The target is methylated-DNA--protein-cysteine methyltransferase from Bacillaceae, possibly a single domain of it: MRFGRGELDMEKHVVYYESPIGWLQIIGTNEGIERIDVVERGRDQNEKVAEPLMQSLEELEQYFQKKRTSFSMPLKLVGTPFQLRVWEALQTIPYGQTVSYADIAKQIGQPKAVRAVGNAVGNNPITIVVPCHRVVRTGGGLGGYAWGTERKKWLLTHETR

The starting design is a 90-residue minibinder: MLSEAELEAAIERLKYEGYLEVRAILKELRERFGDNPAARDLIQEGYGQMYNAYNATRRGNLGPRETLRELDRILKEVRRRYREIRRRNQ

Predicted starting complex, target first:
Amino acid sequence: MRFGRGELDMEKHVVYYESPIGWLQIIGTNEGIERIDVVERGRDQNEKVAEPLMQSLEELEQYFQKKRTSFSMPLKLVGTPFQLRVWEALQTIPYGQTVSYADIAKQIGQPKAVRAVGNAVGNNPITIVVPCHRVVRTGGGLGGYAWGTERKKWLLTHETR
Amino acid sequence: MLSEAELEAAIERLKYEGYLEVRAILKELRERFGDNPAARDLIQEGYGQMYNAYNATRRGNLGPRETLRELDRILKEVRRRYREIRRRNQ
């Protein structure tokens, strides 16, 4: 098979990882990870896998084994300027810590945009690695999570032990 | 002869070390050969084989000894193809 360099770098690859919170579908290219979703079933056969996707599997395995607290896989986030500011702010939340939606709004310089921050947090394309689960409600309520509050609670508890 | 515990430890070691070795080969291929199509194919196909073996092991479709043999086979094949690419590009 013949591709130009740009075509091979943009060729999408998909891998699956069976995690304690369910199957993770990981999508990306040679440039980086573009999406991690929770799915009902995984697939376990691929003829070719780009390096960032193998890196993601290694790092996620280490995270779930409590051998890793931060990620170094390359990411390719695509979104509105507002979404990107929110997702960048999420990446600053240390392992084992939480912040509120209002804290994120303040951090991005838009302290009145708490509802819009919540929407952007919920639209996070790369779960766990961009740590939307670490954002909670003011006063300690858990808040939502795209993949269900039980999974959010599991991730938060995982990070405190 | 390896005990069950020794087999499990060997499997974990080979999974980790095999991934690191493939990454090291990939890094060297990128540094030395740039956009060589055969090098890019080897890297992605090697990762594909590692991914498939890893998942077969996690799902129980490969026993511990079969897993060790399959991972060793994959690493030997990656090394062999790497040496061929290097030879043809010297």
């Amino acid at each position: 098979m013949r591709f130009g360099r740009g075509e091979l770098d943009m060729e999408k690859h998909v891998v699956y990882y069976e995690s304690p919170i369910g199957w993770l579908q990981i999508i990306g290219t040679n440039e980086g990870i573009e999406r991690i979703d929770v799915v009902e079933r995984g697939r376990d056969q691929n003829e070719k896998v780009a390096e960032p996707l193998m890196q993601s599997l290694e790092e996620l395995e280490q995270y779930f084994q409590k051998k890793r607290t931060s990620f170094s896989m390359p990411l390719k986030l695509v979104g509105t300027p507002f979404q990107l500011r929110v997702w960048e702010a999420l990446q600053t939340i240390p392992y084992g810590q939480t912040v509120s939606y209002a804290d994120i709004a303040k951090q991005i310089g838009q302290p009145k945009a708490v509802r819009a921050v919540g929407n952007a947090v919920g639209n996070n394309p790369i779960t766990i690695v961009v740590p939307c689960h670490r954002v909670v409600r003011t006063g300690g309520g858990l808040g939502g999570y795209a993949w269900g509050t039980e999974r959010k609670k599991w991730l938060l508890t995982h990070e405190t032990r | 002869m390896l005990s069950e515990a020794e087999l499990e430890a060997a499997i974990e070691r080979l999974k980790y070390e095999g991934y690191l070795e493939v990454r090291a080969i990939l890094k060297e291929l990128r540094e030395r050969f740039g956009d060589n199509p055969a090098a890019r194919d080897l890297i992605q196909e090697g990762y594909g084989q590692m991914y498939n073996a890893y998942n077969a092991t996690r799902r129980g479709n490969l026993g511990p000894r079969e897993t060790l043999r399959e991972l060793d086979r994959i690493l030997k094949e990656v090394r062999r193809r790497y040496r061929e690419i290097r030879r043809r590009n010297q």

The site combines a target loop spanning Arg43 to Ala50, an adjoining helix bearing Glu51, Met54, Glu58 and Glu61, and strand residues including Val15, Tyr16 and Trp23. It offers acidic side chains, backbone hydrogen-bonding groups and some nonpolar surface. Binder helix 1 meets the target helix, while binder helix 2 reaches all three elements. All structures and outcomes here are computed rather than measured, so every effect on binding should be read as a prediction.

## Design 1

Mutating binder Asn52 to Asp and Arg58 to Met is disfavored by the calculation relative to the starting design, which remains the current lead. Both original residues sit on helix 2 and hydrogen-bond to the target backbone, Asn52 at target Asn46 and Arg58 at target Glu18. Neither new side chain can donate a hydrogen bond, which may explain the result, but the variant has no reliable placement and the two effects cannot be separated.

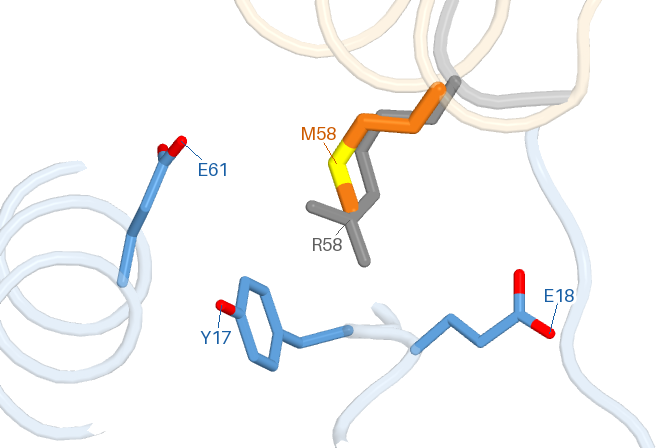
Binder Arg58 to Met is overlaid on the earlier pose, with the old side chain gray, the new one orange, and target Tyr17, Glu18 and Glu61 blue. The close-ups each come from a single predicted structure, whose polar contacts are dashed; only those that persist from model to model count as bonds in the text.

## Design 2

Binder Asn55 to Gln is predicted to be advantageous. On helix 2, the asparagine rests against target Asp44, whereas the glutamine hydrogen-bonds to the backbone of target Tyr16. The extra methylene probably lets the same amide group reach the strand. This design becomes the current lead, and the mutation is carried forward.

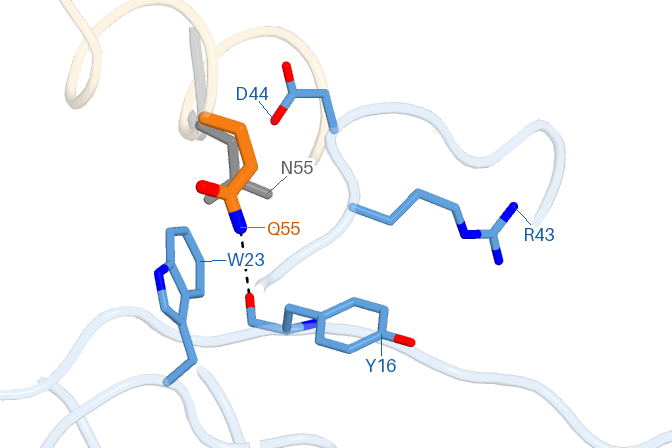
Binder Asn55 to Gln is shown with target Tyr16, Trp23, Arg43 and Asp44.

## Design 3

Together, binder Tyr19 to Glu and Arg58 to His are predicted to be highly damaging. In the current lead, Tyr19 on helix 1 lies against target Met54, Gln55 and Glu58, and Arg58 bonds to the backbone of target Glu18. The new contacts are uncertain. Glutamate would bring negative charge to an acidic helix, and histidine may be too short to keep the backbone bond.

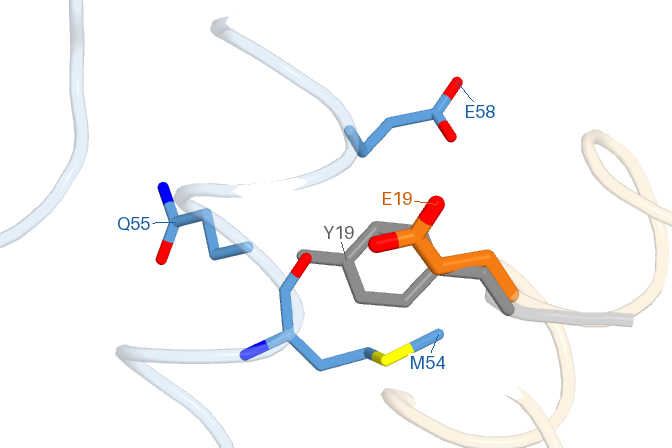
Binder Tyr19 to Glu is overlaid on the earlier pose beside target Met54, Gln55 and Glu58.

## Design 4

The pairing of binder Leu26 to Arg and Tyr51 to Lys is strongly disfavored. Leu26 on helix 1 touches target Glu51. Tyr51 on helix 2 nestles among target Val15, Asn46 and Leu57 and hydrogen-bonds to the backbone of target Tyr16 and Arg43. A flexible lysine is unlikely to replace both ring and hydroxyl, although the variant yields no dependable complex and either mutation could contribute.

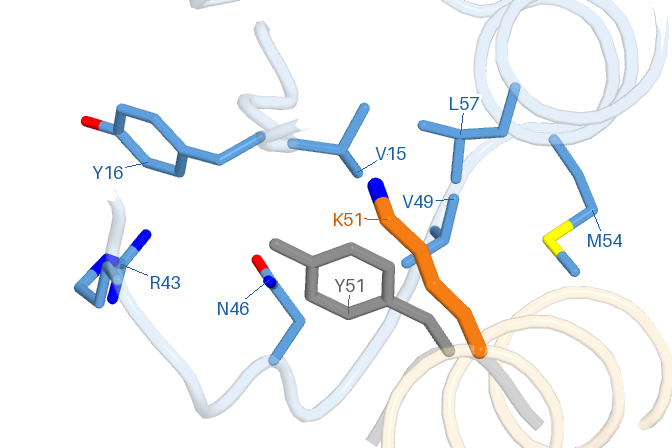
Binder Tyr51 to Lys is overlaid on the earlier pose among target Val15, Tyr16, Arg43, Asn46 and Leu57.

## Design 5

Binder Glu45 to Asp, on helix 2, is predicted to be severely damaging. The glutamate lies alongside target Lys48, but the aspartate cannot be placed with confidence. Since the charge is unchanged, the cause may be the shorter side chain or aspartate's poorer fit to a helical backbone.

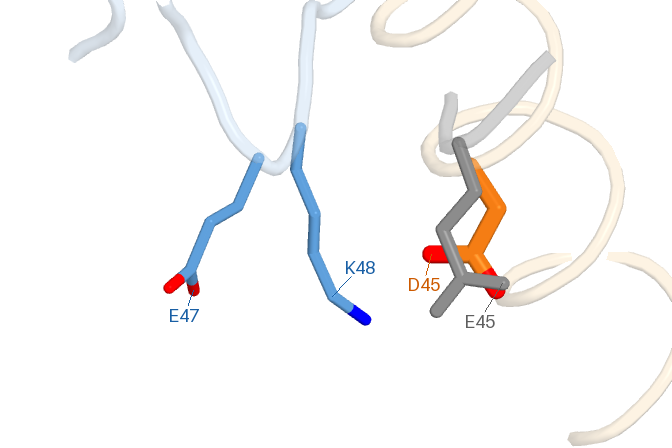
Binder Glu45 to Asp appears with target Glu47 and Lys48.

## Design 6

Changing binder Asn52 to Ser is disfavored by the calculation. The asparagine contacts target Gln45 and hydrogen-bonds to the backbone of target Asn46. Serine's contacts are unresolved, but its hydroxyl sits closer to the binder helix and plausibly falls short of the target loop.

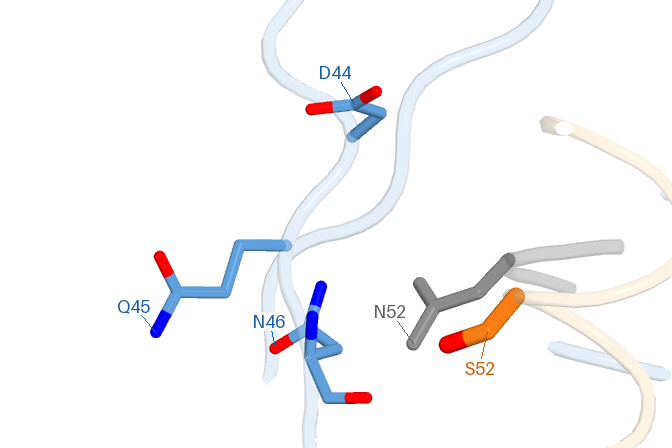
Binder Asn52 to Ser is shown beside target Asp44, Gln45 and Asn46.

## Design 7

With binder Glu45 to Asp and Tyr54 to His, the design is strongly disfavored. In the current lead, these helix 2 residues respectively touch target Lys48 and hydrogen-bond to target Glu61. No trustworthy arrangement emerges for the variant. Histidine has less reach than tyrosine, but Glu45 to Asp already carries a large penalty alone, so the cost of the histidine is unknown.

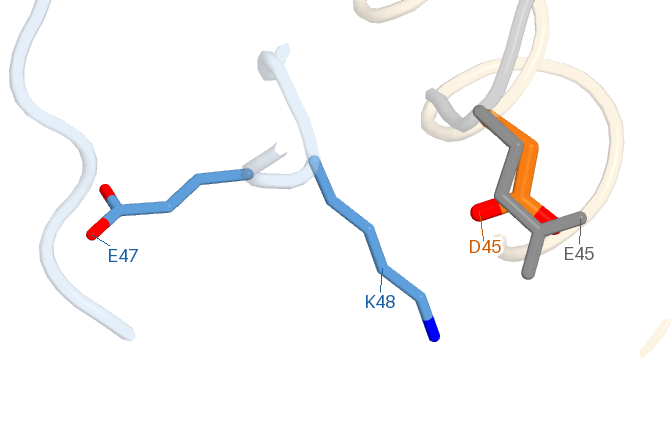
Binder Glu45 to Asp is drawn next to target Glu47 and Lys48.

## Design 8

Binder Arg59 to Val is predicted to be highly damaging. From helix 2, the arginine leans on target Trp23 and Asp44 and forms a salt bridge with the latter. The variant's binding mode is uncertain, but a short nonpolar side chain offers nothing to the carboxylate, so loss of the charge pair is a likely cause.

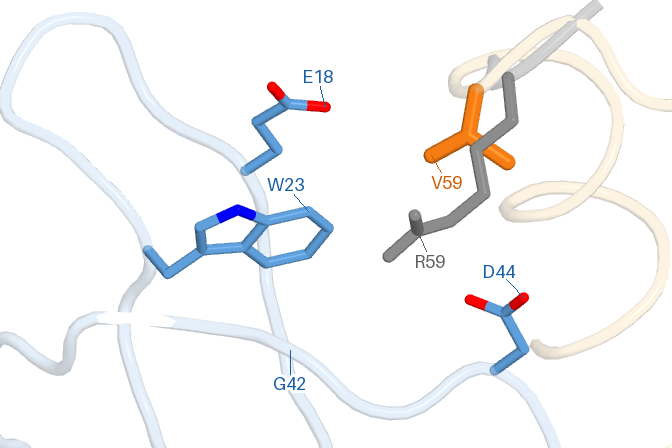
Binder Arg59 to Val is overlaid on the earlier pose near target Glu18, Trp23, Gly42 and Asp44.

## Design 9

Combining binder Arg40 to His with Glu45 to Asp is strongly disfavored. Arg40 on helix 2 forms a salt bridge with target Asp9, while Glu45 meets target Lys48. A shorter, mostly neutral histidine would probably lose that bridge. However, the new contacts cannot be assigned, and the aspartate alone could account for the outcome.

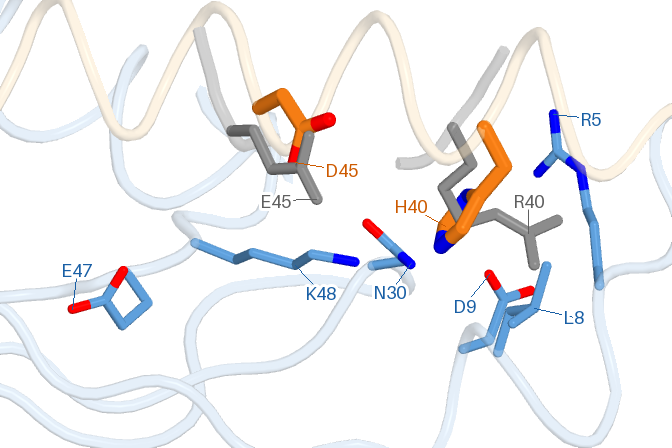
Binder Arg40 to His and Glu45 to Asp are shown with target Arg5, Leu8, Asp9, Asn30, Glu47 and Lys48.

## Design 10

Binder Tyr19 to Arg with Glu45 to Ala is predicted to be damaging. The mutations remove the ring that covers target Met54, Gln55 and Glu58 and trim the side chain beside target Lys48, and the resulting complex is poorly defined. The penalty is milder than for Glu45 to Asp alone. Alanine's preference for helices, or arginine's charge near the acidic target helix, may soften it.

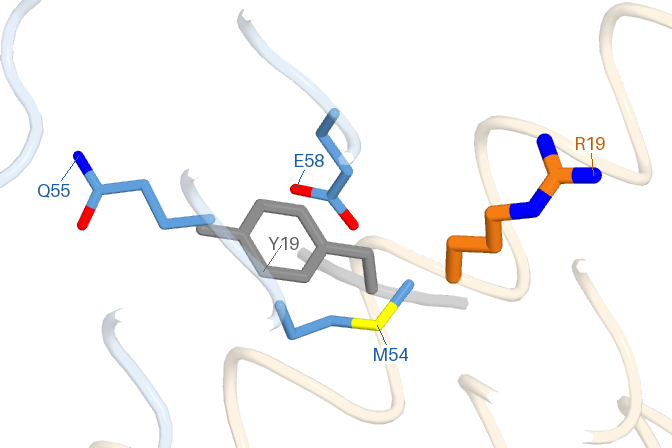
Binder Tyr19 to Arg appears beside target Met54, Gln55 and Glu58.

## Design 11

Truncating binder Tyr47 to Ala is strongly disfavored by the calculation. This helix 2 ring sits against target Val49, Glu51 and Met54, where the loop joins the helix. Although the variant lacks a reliable placement, a methyl group would presumably leave much of this partly nonpolar patch uncovered.

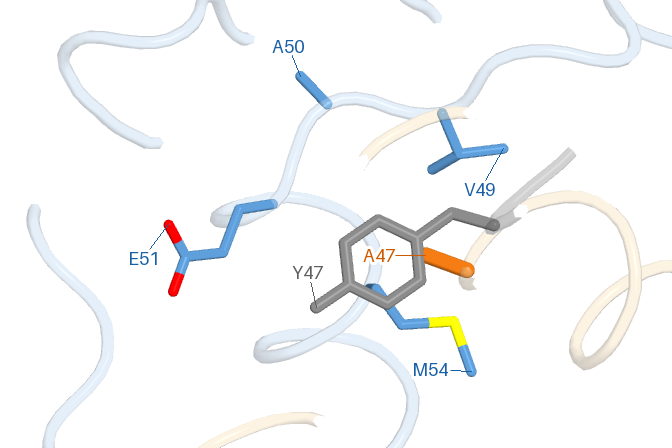
Binder Tyr47 to Ala is shown with target Val49, Ala50, Glu51 and Met54.

## Design 12

For binder Arg30 to Tyr with Met50 to Gly, the predicted effect is damaging. Arg30 on helix 1 pairs with the charge of target Glu51, and Met50 on helix 2 touches target Met54. Tyrosine cannot make that salt bridge, while glycine removes nonpolar surface and may loosen the helix. With the new contacts undetermined, either explanation remains possible.

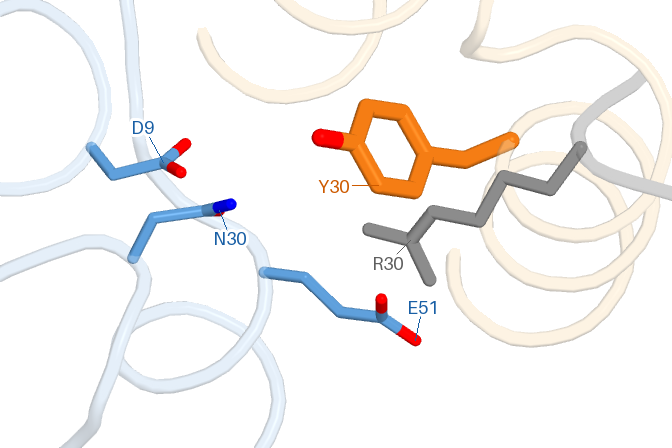
Binder Arg30 to Tyr is overlaid on the earlier pose near target Asp9, Asn30 and Glu51.

## Design 13

Mutating binder Tyr19 to Lys and Tyr51 to Val is predicted to be severely damaging. In the current lead, Tyr19 covers the target helix around Met54, and Tyr51 combines contact at target Val15 and Leu57 with backbone hydrogen bonds. Valine is nonpolar but has neither the reach nor the hydroxyl of tyrosine. Losing one or both rings probably explains the result, though no credible bound structure confirms this.

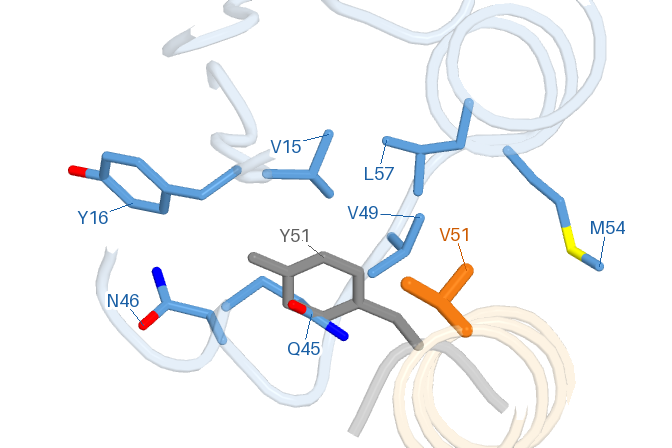
Binder Tyr51 to Val is drawn among target Val15, Tyr16, Asn46, Val49 and Leu57.

## Design 14

Binder Thr57 to Tyr with Tyr82 to Ala is strongly favored by the calculation. The positions lie on helices 2 and 3, and neither makes a persistent target contact before or after mutation. Elsewhere, binder Lys15 gains a salt bridge to target Glu58, and binder Tyr19 gains a hydrogen bond to target Glu51. Binder Arg23 and Arg30 lose their salt bridges to that same Glu51, and binder Asp35 no longer sits near the like charge of target Asp9.

Direct contacts do not explain the gain. Altered packing within the binder may adjust how helix 1 meets the target, but neither mutation can be credited alone. Both are carried forward as this design becomes the current lead.

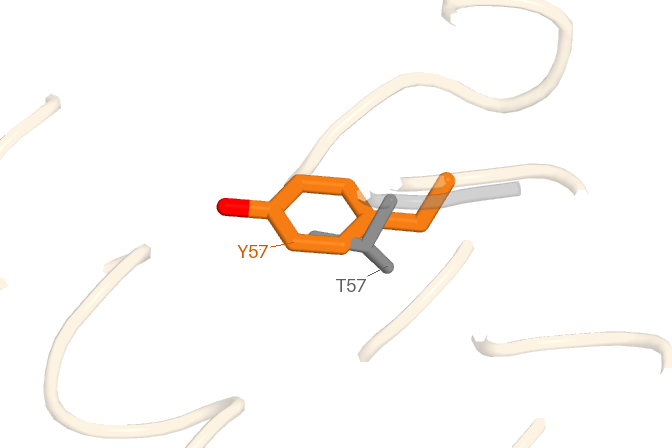
Binder Thr57 to Tyr is shown with no target residue close enough to draw.

## Design 15

Introducing binder Asp35 to Pro and Arg59 to Gln is predicted to be highly damaging. Position 35, in a binder loop, has no lasting target contact in either form. At position 59, a hydrogen bond replaces the salt bridge to target Asp44. Binder Gln44 gains a hydrogen bond to target Asn30, but target Glu51 loses its hydrogen bond with binder Tyr19 and its contact with binder Leu26. As with Arg59 to Val, the missing charge may matter, although proline could also reshape the loop.

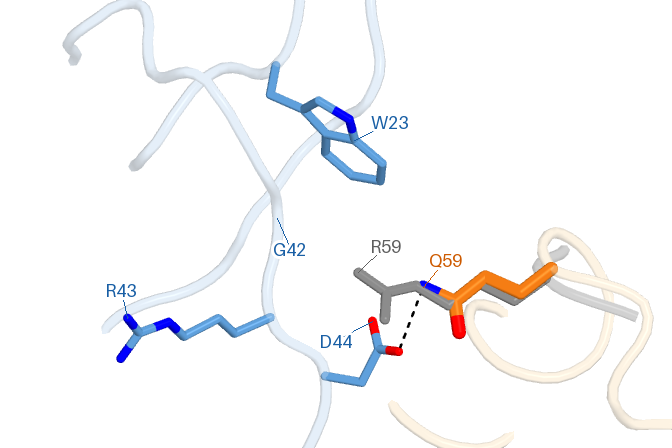
Binder Arg59 to Gln appears with target Trp23, Gly42, Arg43 and Asp44.

## Design 16

Binder Asn52 to Arg is strongly disfavored. The asparagine fits against target Gln45 and Asn46 and bonds to the latter's backbone, whereas the arginine touches target Glu47 instead. Binder Arg30 regains its bridge to target Glu51 and binder Gln44 bonds to target Asn30, but binder Tyr16, Tyr19 and Arg23 lose interactions with the target helix. Taken with the serine result, this suggests that the loop suits a compact amide.

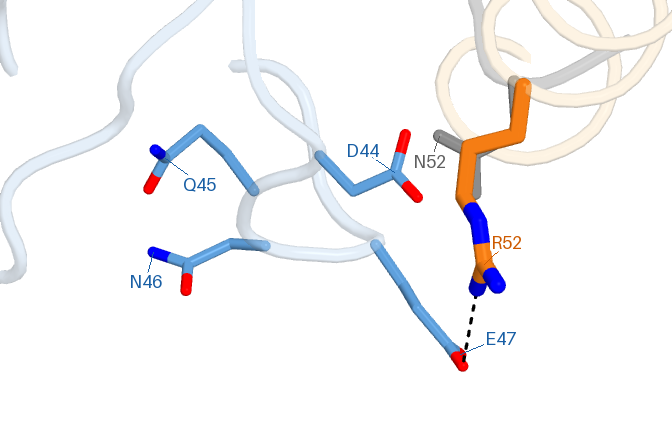
Binder Asn52 to Arg is shown beside target Asp44, Gln45, Asn46 and Glu47.

## Design 17

Together, binder Glu12 to Ser and Tyr47 to Lys are predicted to be severely damaging. Glu12 on helix 1 lies near target Glu61, so serine might ease a repulsion. Lysine, however, replaces the ring covering target Val49, Glu51 and Met54. The new contacts are unclear, but the earlier Tyr47 to Ala result suggests that losing this ring could outweigh any relief.

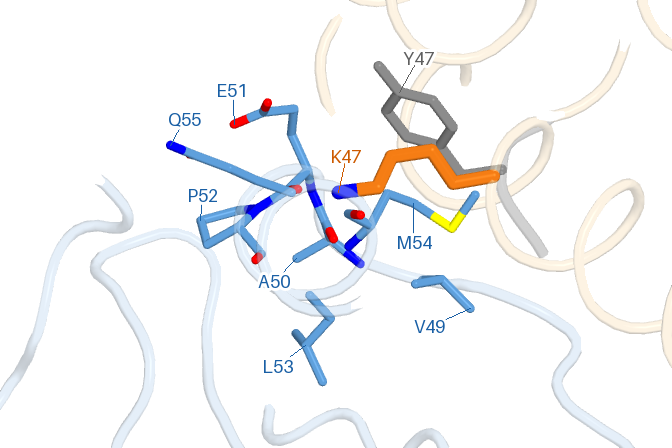
Binder Tyr47 to Lys is overlaid on the earlier pose beside target residues Val49 through Gln55.

## Final design and site preferences

Design 14 is the best overall and is strongly favored over the start. It carries binder Asn55 to Gln, Thr57 to Tyr and Tyr82 to Ala: MLSEAELEAAIERLKYEGYLEVRAILKELRERFGDNPAARDLIQEGYGQMYNAYQAYRRGNLGPRETLRELDRILKEVRRRAREIRRRNQ

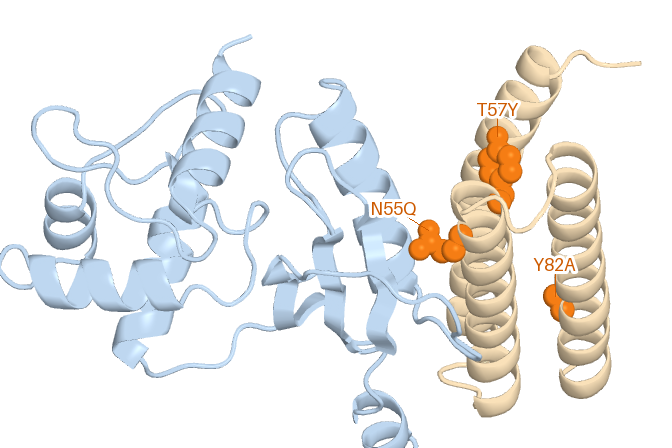
The whole final complex is shown with the target pale blue, the binder pale orange, and side chains that differ from the start as orange spheres.

The predictions favor an aromatic center to the interface, with binder Tyr47 over target Val49 and Met54, binder Tyr51 between the target strand and loop, and binder Tyr19 along the target helix. Small or charged replacements are disfavored, although only Tyr47 is tested by a single mutation.

Around these rings, the calculation prefers polar side chains of the right length. These are binder Asn52 and Gln55 for hydrogen bonds to the target backbone, binder Arg59 opposite target Asp44, and binder Glu45 beside target Lys48. Salt bridges from binder Lys15, Arg40 and Asp41 add to the modeled interface, but their individual value is untested. Away from the contact surface, binder Tyr57 and Ala82 are favored as a pair.

On these predictions, the binder changes to avoid are removing the central rings, shortening Glu45 to Asp, giving up the amide at position 52, and neutralizing position 59.